The surface considered here lies mostly near the C-terminus of an acylneuraminate cytidylyltransferase from Campylobacterales, where helices and adjoining loops present a mixture of nonpolar and charged side chains. The design that is to cover it is a 64-residue minibinder.

Target sequence: MFTAIIPIRRRDEQLEIADCNNFSLLERKIKSLKKVDYVSEIIIASNSLEIKEYVSSFGLGFYFRTEEEVQDNPEFFIGNIAKIIKNRHVIWTSCMNPFIDEKIFYETINDFLNLDLGLYDSLITCGKLDKFILDENGPLNFKTGHYHVNSRSLPELYYLVNGCFIIDRDLMVKYKYQWGKTPYKKILNPILTFEIKNEDDFLFFKKVLDGKENYDR

Starting binder sequence: SDDDARDGPLLMGRVPAAATLRVFDADGDELPVIRQRDKFAVLLGDRDPNGLRLVWNDPDRFDR

A model of the two together, with the target as the first chain:
């Protein structure tokens, strides 16, 4: 059995609970997780009293994050929330990745359960990075010269997608992080990597939902 | 109907925000395009994505 944690930092504009075609992004994620029979506990983790009140009637766990626990270093947050987690396996997921639904959770949990534990200690969802990368000192993943290198010649690079991370609770505490030293990288279909980072992304997602509702008539 | 079990395939992508985008199926019929600035989506139903024709232009395109 799995415990799902949805972390939410308090913000002036709290898109997680804003109306998104009659259900918030947070409600949609909760509904998806509740359809997954592997998931027996859902914890909303936030420093927001508004979020706490919003979810109070959903029959979920709520973990109030302190000011220290909303900093960049997750050590205190992970160490403290681990004390109230009921299950051995922990899922970390963001409601700001709205295309990650119950089908993806079920698939990802099964991938995790079938991992070779001699090779992998956790699972992370990723996207494939197909871009030329530079820093202040020049190219990082390609060479410059008299000829061009197409993106198919680039090394295999991946970026983290906050869709679904799975780790053993004790290992999470040991590493003080949401995933371990040897994570399996589950490469997501590009649509699934969509993240709502701002109001523009939020409006786009609402329009997609409008289209789906009208399409079904 | 809010039926999660019946989601059809979705085409998503990006075009320049100033660009117009029109999408046509294999029969030549125009499909509705969902737009938010540089992002777009098209609901395909049972259509094959490989049969679509995308027509777009960028009015801010540099000519030189």
């Amino acid at each position: 059995m799995f415990t799902a944690i949805i972390p939410i930092r308090r913000r002036d504009e709290q898109l997680e609970i804003a109306d998104c075609n009659n259900f918030s992004l947070l409600e949609r994620k909760i509904k998806s997780l509740k359809k997954v029979d592997y998931v027996s506990e859902i914890i909303i983790a936030s420093n927001s009293l508004e979020i706490k009140e919003y979810v109070s009637s959903f029959g979920l766990g709520f973990y109030f994050r302190t000011e220290e626990e909303v900093q960049d270093n997750p050590e205190f947050f992970i160490g403290n929330i681990a004390k109230i987690i009921k299950n051995r396996h922990v899922i970390w997921t963001s409601c700001m990745n709205p295309f990650i639904d119950e089908k993806i959770f079920y698939e990802t949990i099964n991938d995790f359960l079938n991992l070779d534990l001699g090779l992998y200690d956790s699972l992370i969802t990723c996207g494939k990075l197909d871009k030329f990368i530079l820093d202040e000192n020049g190219p990082l993943n390609f060479k410059t010269g008299h000829y061009h290198v197409n993106s198919r010649s680039l090394p295999e690079l991946y970026y983290l997608v906050n869709g679904c991370f799975i780790i053993d609770r004790d290992l999470m505490v040991k590493y003080k992080y949401q995933w371990g030293k040897t994570p399996y990288k589950k490469i997501l279909n590009p649509i699934l990597t969509f993240e709502i980072k701002n109001e523009d992304d939020f409006l786009f997602f609402k329009k997609v939902l409008d289209g789906k509702e009208n399409y079904d008539r | 109907s809010d039926d999660d079990a019946r989601d059809g395939p979705l085409l998503m992508g990006r075009v320049p925000a100033a660009a117009t985008l029109r999408v046509f199926d294999a029969d030549g019929d125009e499909l509705p395009v969902i737009r938010q600035r540089d992002k777009f989506a098209v609901l395909l139903g049972d259509r094959d994505p490989n049969g679509l024709r995308l027509v777009w232009n960028d009015p801010d395109r540099f000519d030189r």

All structures and outcomes below are computed, and none has been checked by experiment. Each mutant is made from, and compared with, the baseline, meaning the best binder so far.

The first mutant combines p.Asp4Ser and p.Gln36Leu, and the predicted effect is negative. A binder loop loses a charge, and strand 4 loses an amide capable of hydrogen bonding. Neither the starting binder nor the mutant can be placed reliably on the target, so contacts cannot explain the difference.

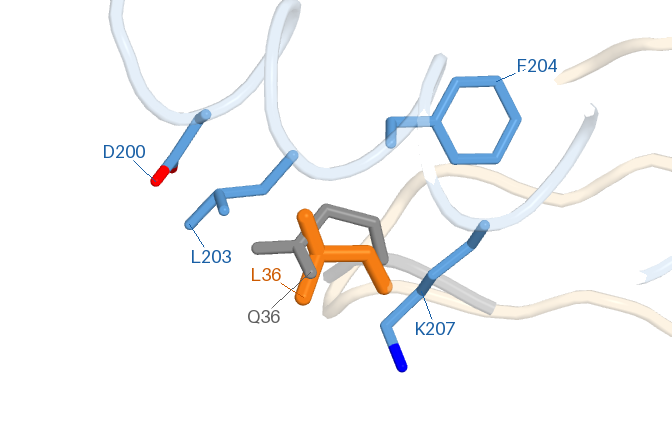
The p.Gln36Leu site, with the old side chain in gray, the new one in orange, and target Asp200, Leu203, Phe204 and Lys207 in blue. Dashes in these pictures mark polar contacts in a single prediction; a bond that most other predictions lack is treated as absent in the text.

The pair p.Leu43His and p.Asp46Phe is predicted to be harmful. Strand 5 becomes more polar, while the following loop trades a carboxylate for an aromatic ring. The binder's position remains uncertain.

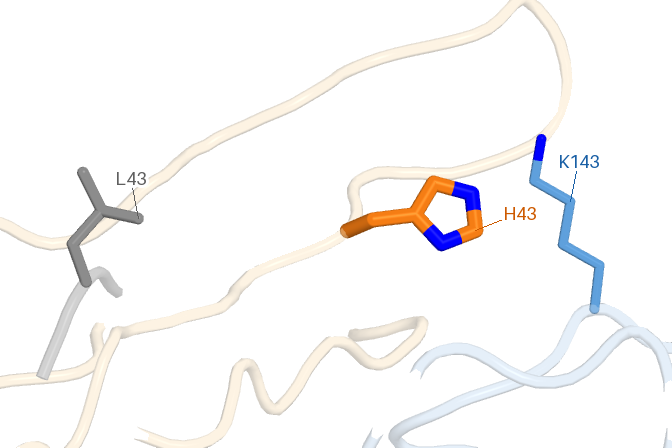
The p.Leu43His site with target Lys143, the old binder superposed on the new pose.

Together, p.Ala5Val and p.Asp7Glu are predicted to be deleterious. Both enlarge side chains on strand 1 while preserving their chemical character, and no dependable binding mode emerges.

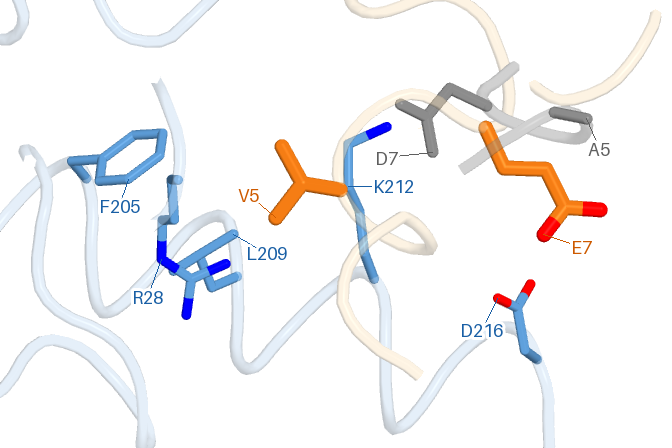
The p.Ala5Val and p.Asp7Glu sites with target Arg28, Phe205, Leu209, Lys212 and Asp216, the old binder superposed on the new pose.

Combining p.Gln36Leu with p.Phe40Tyr has a negative predicted effect. The amide on strand 4 again gives way to hydrocarbon, and a ring on strand 5 gains a hydroxyl. There are no trustworthy contacts to interpret.

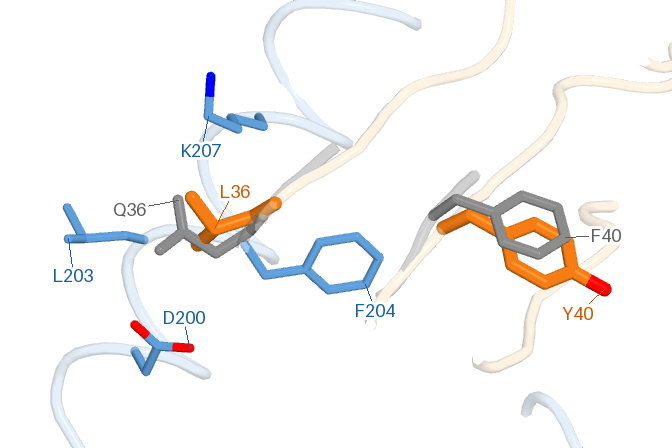
The p.Gln36Leu and p.Phe40Tyr sites with target Asp200, Leu203, Phe204 and Lys207.

The mutations p.Gln36Ile and p.Gly45His are predicted to be harmful, with the placement still unresolved. Three unfavorable mutants now share a nonpolar residue at binder position 36. This may indicate a preference for glutamine, although each carries a second mutation, here the loss of a flexible loop glycine.

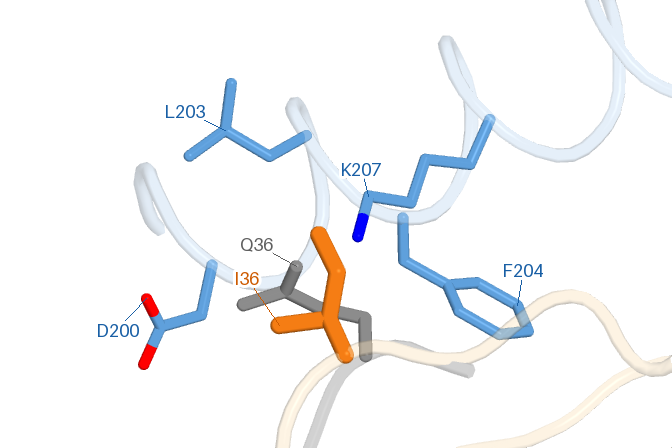
The p.Gln36Ile site with target Asp200, Leu203, Phe204 and Lys207.

For p.Met12Leu with p.Lys39Tyr, the predicted effect is negative. A branched side chain replaces a flexible one on strand 2, and an aromatic ring replaces a positive charge on strand 5. The model of the complex is too uncertain to supply a reason.

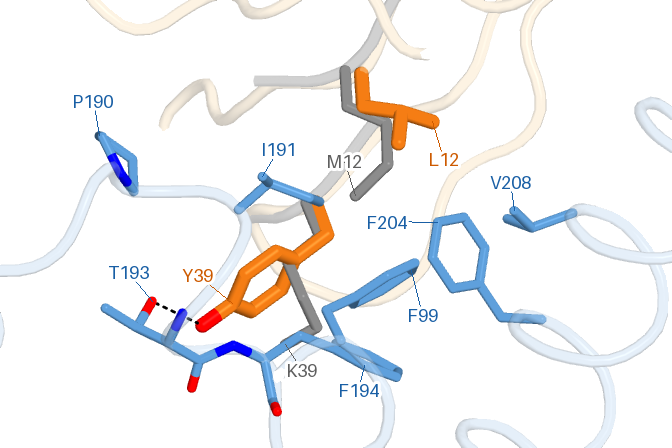
The p.Lys39Tyr and p.Met12Leu sites with target residues including Phe99, Ile191, Phe194 and Phe204, the old binder superposed on the new pose.

A mutant carrying p.Arg35Asn and p.Lys39Trp also has a negative predicted outcome. It gives up two positive charges without finding a definite position on the target. The starting sequence remains the baseline.

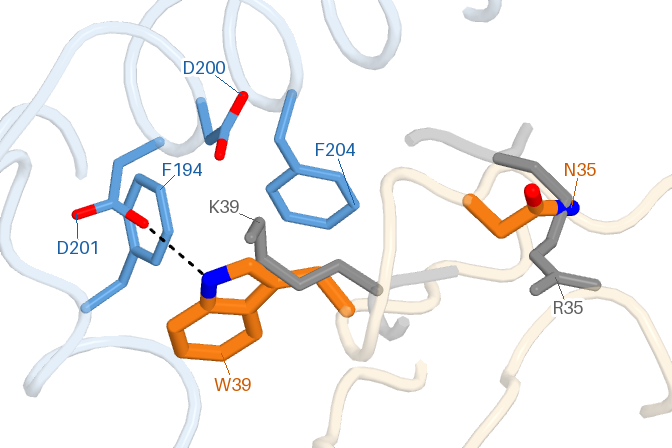
The p.Lys39Trp and p.Arg35Asn sites with target Phe194, Asp200, Asp201 and Phe204.

Pairing p.Met12Leu with p.Gly45Arg is predicted to be deleterious. Leucine again adds a branch on strand 2, while arginine adds charge and restricts the loop backbone. Their contacts cannot be established.

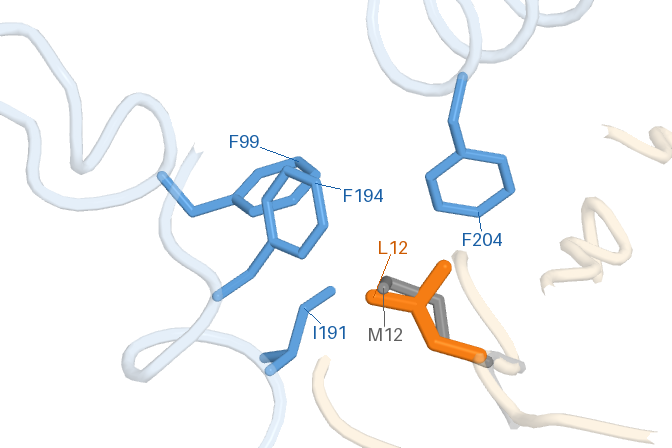
The p.Met12Leu site with target Phe99, Ile191, Phe194 and Phe204.

The combination of p.Leu43Ile and p.Phe62Pro is predicted to be strongly beneficial, and both mutations enter the baseline. The binder now has a well-defined placement, with its Ile43 resting against target Gly211 and Tyr215. Isoleucine branches closer to the backbone than leucine and may better fit the shallow surface that a glycine leaves on a helix. Binder Pro62 makes no persistent target contact, but it could act by stiffening its loop, so neither mutation can be credited alone.

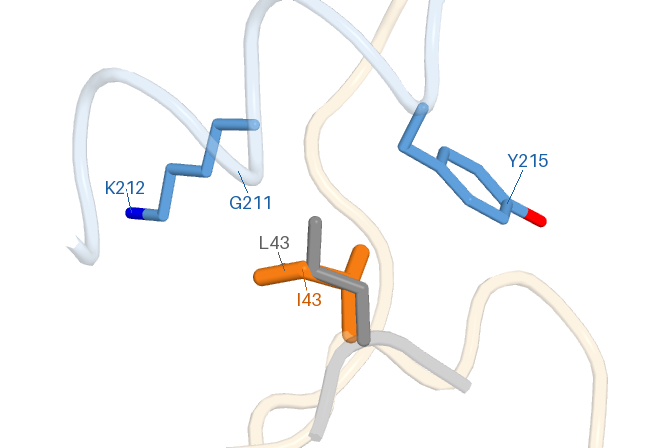
The p.Leu43Ile site with target Gly211, Lys212 and Tyr215.

On this baseline, p.Arg37Met and p.Ala41Leu are predicted to be very harmful. Binder Arg37 forms a salt bridge with target Asp200, and binder Ala41 lies against target Phe204, whereas the mutant has no reliable placement. Methionine cannot preserve the ion pair, and leucine may be too large for a space occupied by a methyl group.

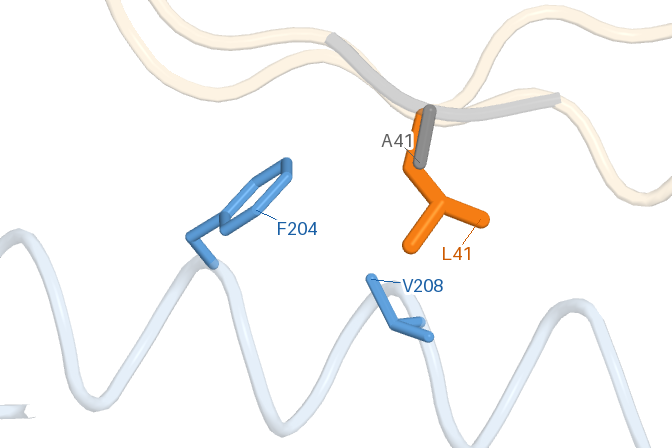
The p.Ala41Leu site with target Phe204 and Val208, the mutant superposed on the baseline pose.

Introducing p.Ala5Ile and p.Lys39Glu has a large negative predicted effect. In the baseline, binder Ala5 only grazes target Asp216, while binder Lys39 forms salt bridges with target Asp200 and Asp201 and leans on Phe204. Glutamate would bring a negative charge to those two carboxylates. Repulsion plausibly explains why the placement becomes uncertain, though added bulk at position 5 may contribute.

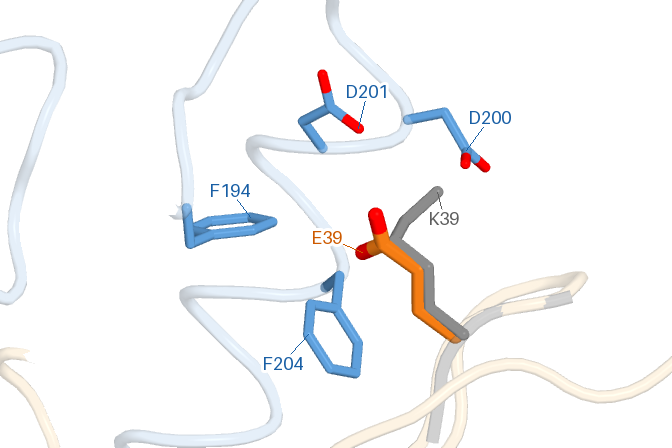
The p.Lys39Glu site with target Phe194, Asp200, Asp201 and Phe204, the mutant superposed on the baseline pose.

The mutations p.Met12Leu and p.Phe40Ile are predicted to be strongly deleterious, leaving the binding mode undefined. Beforehand, binder Met12 nestles among target Phe99, Ile191, Phe194 and Phe204, while binder Phe40 merely brushes Phe204. Flexible methionine may follow this nonpolar cluster better than leucine can, and removing the ring at position 40 could also disturb the binder's own packing.

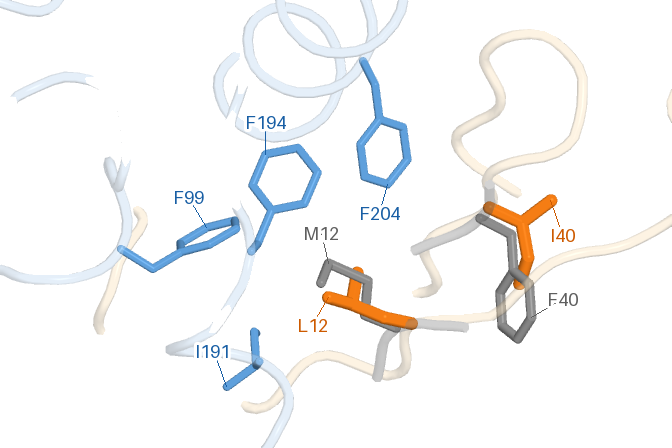
The p.Met12Leu and p.Phe40Ile sites with target Phe99, Ile191, Phe194 and Phe204.

With p.Arg35Leu and p.Ala41Leu, the predicted effect is sharply negative, and the placement is again uncertain. Binder Arg35 makes a backbone hydrogen bond to target Lys207, which leucine could in principle retain. Suspicion therefore falls on crowding of target Phe204 by binder Leu41, now common to two very unfavorable mutants, though not tested alone.

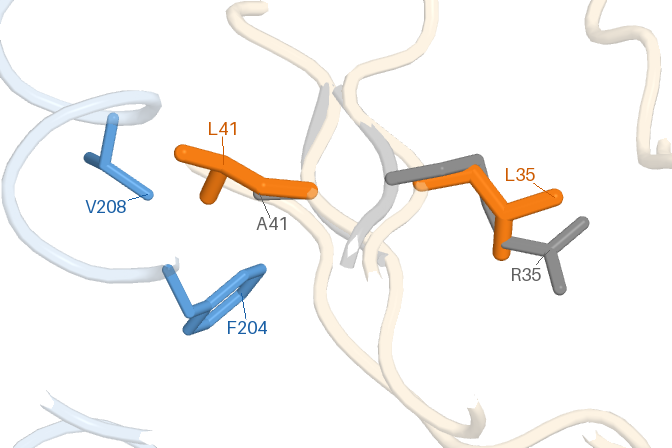
The p.Ala41Leu and p.Arg35Leu sites with target Phe204 and Val208, the mutant superposed on the baseline pose.

The pair p.Pro9Asp and p.Lys39Met is predicted to be helpful and is carried forward. Binder position 39 gives up its salt bridges to target Asp200 and Asp201, and methionine instead lies against Asp200 and Phe204. A close approach between binder Asp38 and target Asp200 also disappears, which may relieve repulsion. The lysine charge thus appears dispensable when a long nonpolar chain remains. Neither residue at binder position 9 holds a steady target contact here, but an indirect contribution is possible.

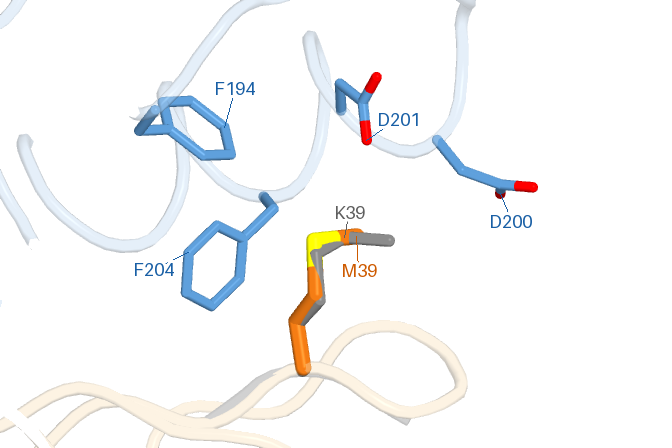
The p.Lys39Met site with target Phe194, Asp200, Asp201 and Phe204.

Adding p.Asp7Leu and p.Phe40Trp has a positive predicted effect, and this mutant becomes the baseline. Where binder Asp7 meets only target Ile191, Leu7 reaches Asn189, Ile191 and Leu192, a largely nonpolar patch that probably suits hydrocarbon better than a carboxylate. Binder Trp40, like its predecessor, only skims target Phe204. Elsewhere, binder Asp9 gains a salt bridge with target Lys212, and binder Met12 loses contact with target Phe194. The broader leucine contact is a plausible, but unisolated, source of the gain.

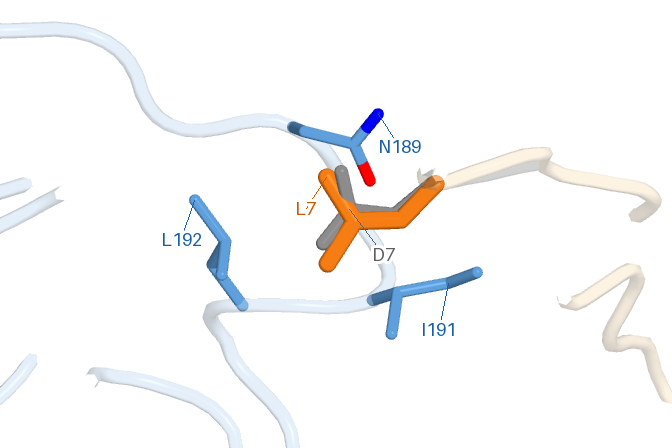
The p.Asp7Leu site with target Asn189, Ile191 and Leu192.

Combining p.Ala5Asp with the reversion p.Trp40Phe is predicted to be highly deleterious. Binder Ala5 sits against target Pro190 and Ile191, whereas Asp5 keeps no lasting contact. Position 40 stays marginal to the interface, and binder Met12 regains target Phe194. Since earlier baselines accommodate Phe40, the likelier cause is a charge facing a nonpolar surface, although the reversion may share the cost.

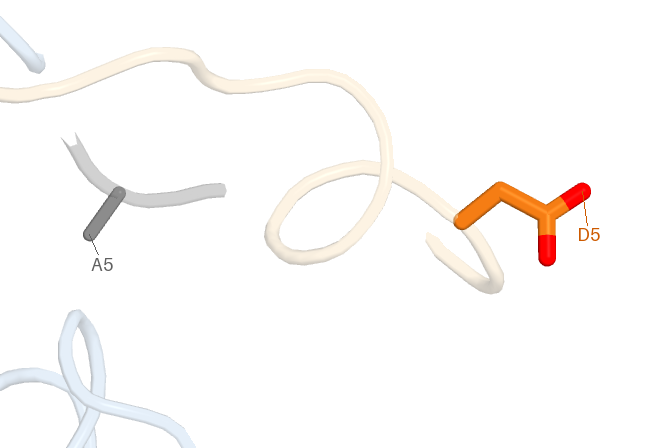
The p.Ala5Asp site, the old binder superposed on the new pose, with no target residue near enough to draw.

The mutations p.Met39Asn and p.Ile43Gly are predicted to be severely harmful. In the baseline, binder Met39 contacts target Asp200 and Phe204, and binder Ile43 contacts target Gly211, Lys212 and Tyr215. Asparagine is shorter and more polar, while glycine removes the side chain and tends to destabilize strands. Either could explain why the mutant cannot be positioned reliably.

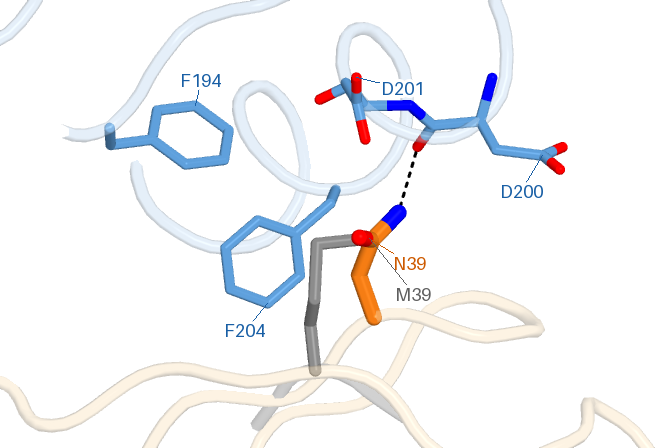
The p.Met39Asn site with target Phe194, Asp200, Asp201 and Phe204.

The best design overall carries p.Asp7Leu, p.Pro9Asp, p.Lys39Met, p.Phe40Trp, p.Leu43Ile and p.Phe62Pro. Their combined predicted effect is strongly positive relative to the start, and the interface is modelled with confidence.

Final binder sequence: SDDDARLGDLLMGRVPAAATLRVFDADGDELPVIRQRDMWAVILGDRDPNGLRLVWNDPDRPDR

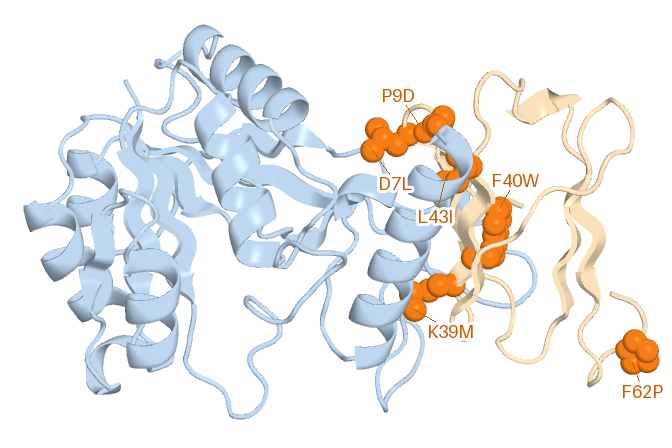
The final complex, with the target in pale blue, the binder in pale orange, and side chains that differ from the start as orange spheres.

For this target, the predictions favor closely fitted nonpolar side chains. Binder Ala5 and Leu7 cover the region around target Ile191, while binder Leu10 and Met12 meet target Phe99 and Ile191. Target Phe204 is surrounded by binder Met12, Ile34, Gln36, Met39 and Ala41, with an apparent preference for long, flexible chains at 12 and 39 and a small one at 41. At binder position 43, isoleucine is favored against target Gly211 and Tyr215.

Polar contacts complete the modelled interface. Binder Gln36 hydrogen bonds to target Asp200 and Lys207, binder Arg37 and Asp9 pair with target Asp200 and Lys212, respectively, and binder Arg6 and Arg35 make backbone hydrogen bonds to target Asn189 and Lys207.

Because the mutations come in pairs, preferences at single positions remain inferences. With that reservation, the predictions favor avoiding bulk or negative charge at binder position 5, leucine at 12 or 41, nonpolar replacements at 36 or 37, an acidic or short polar residue at 39, and loss of the isoleucine at 43.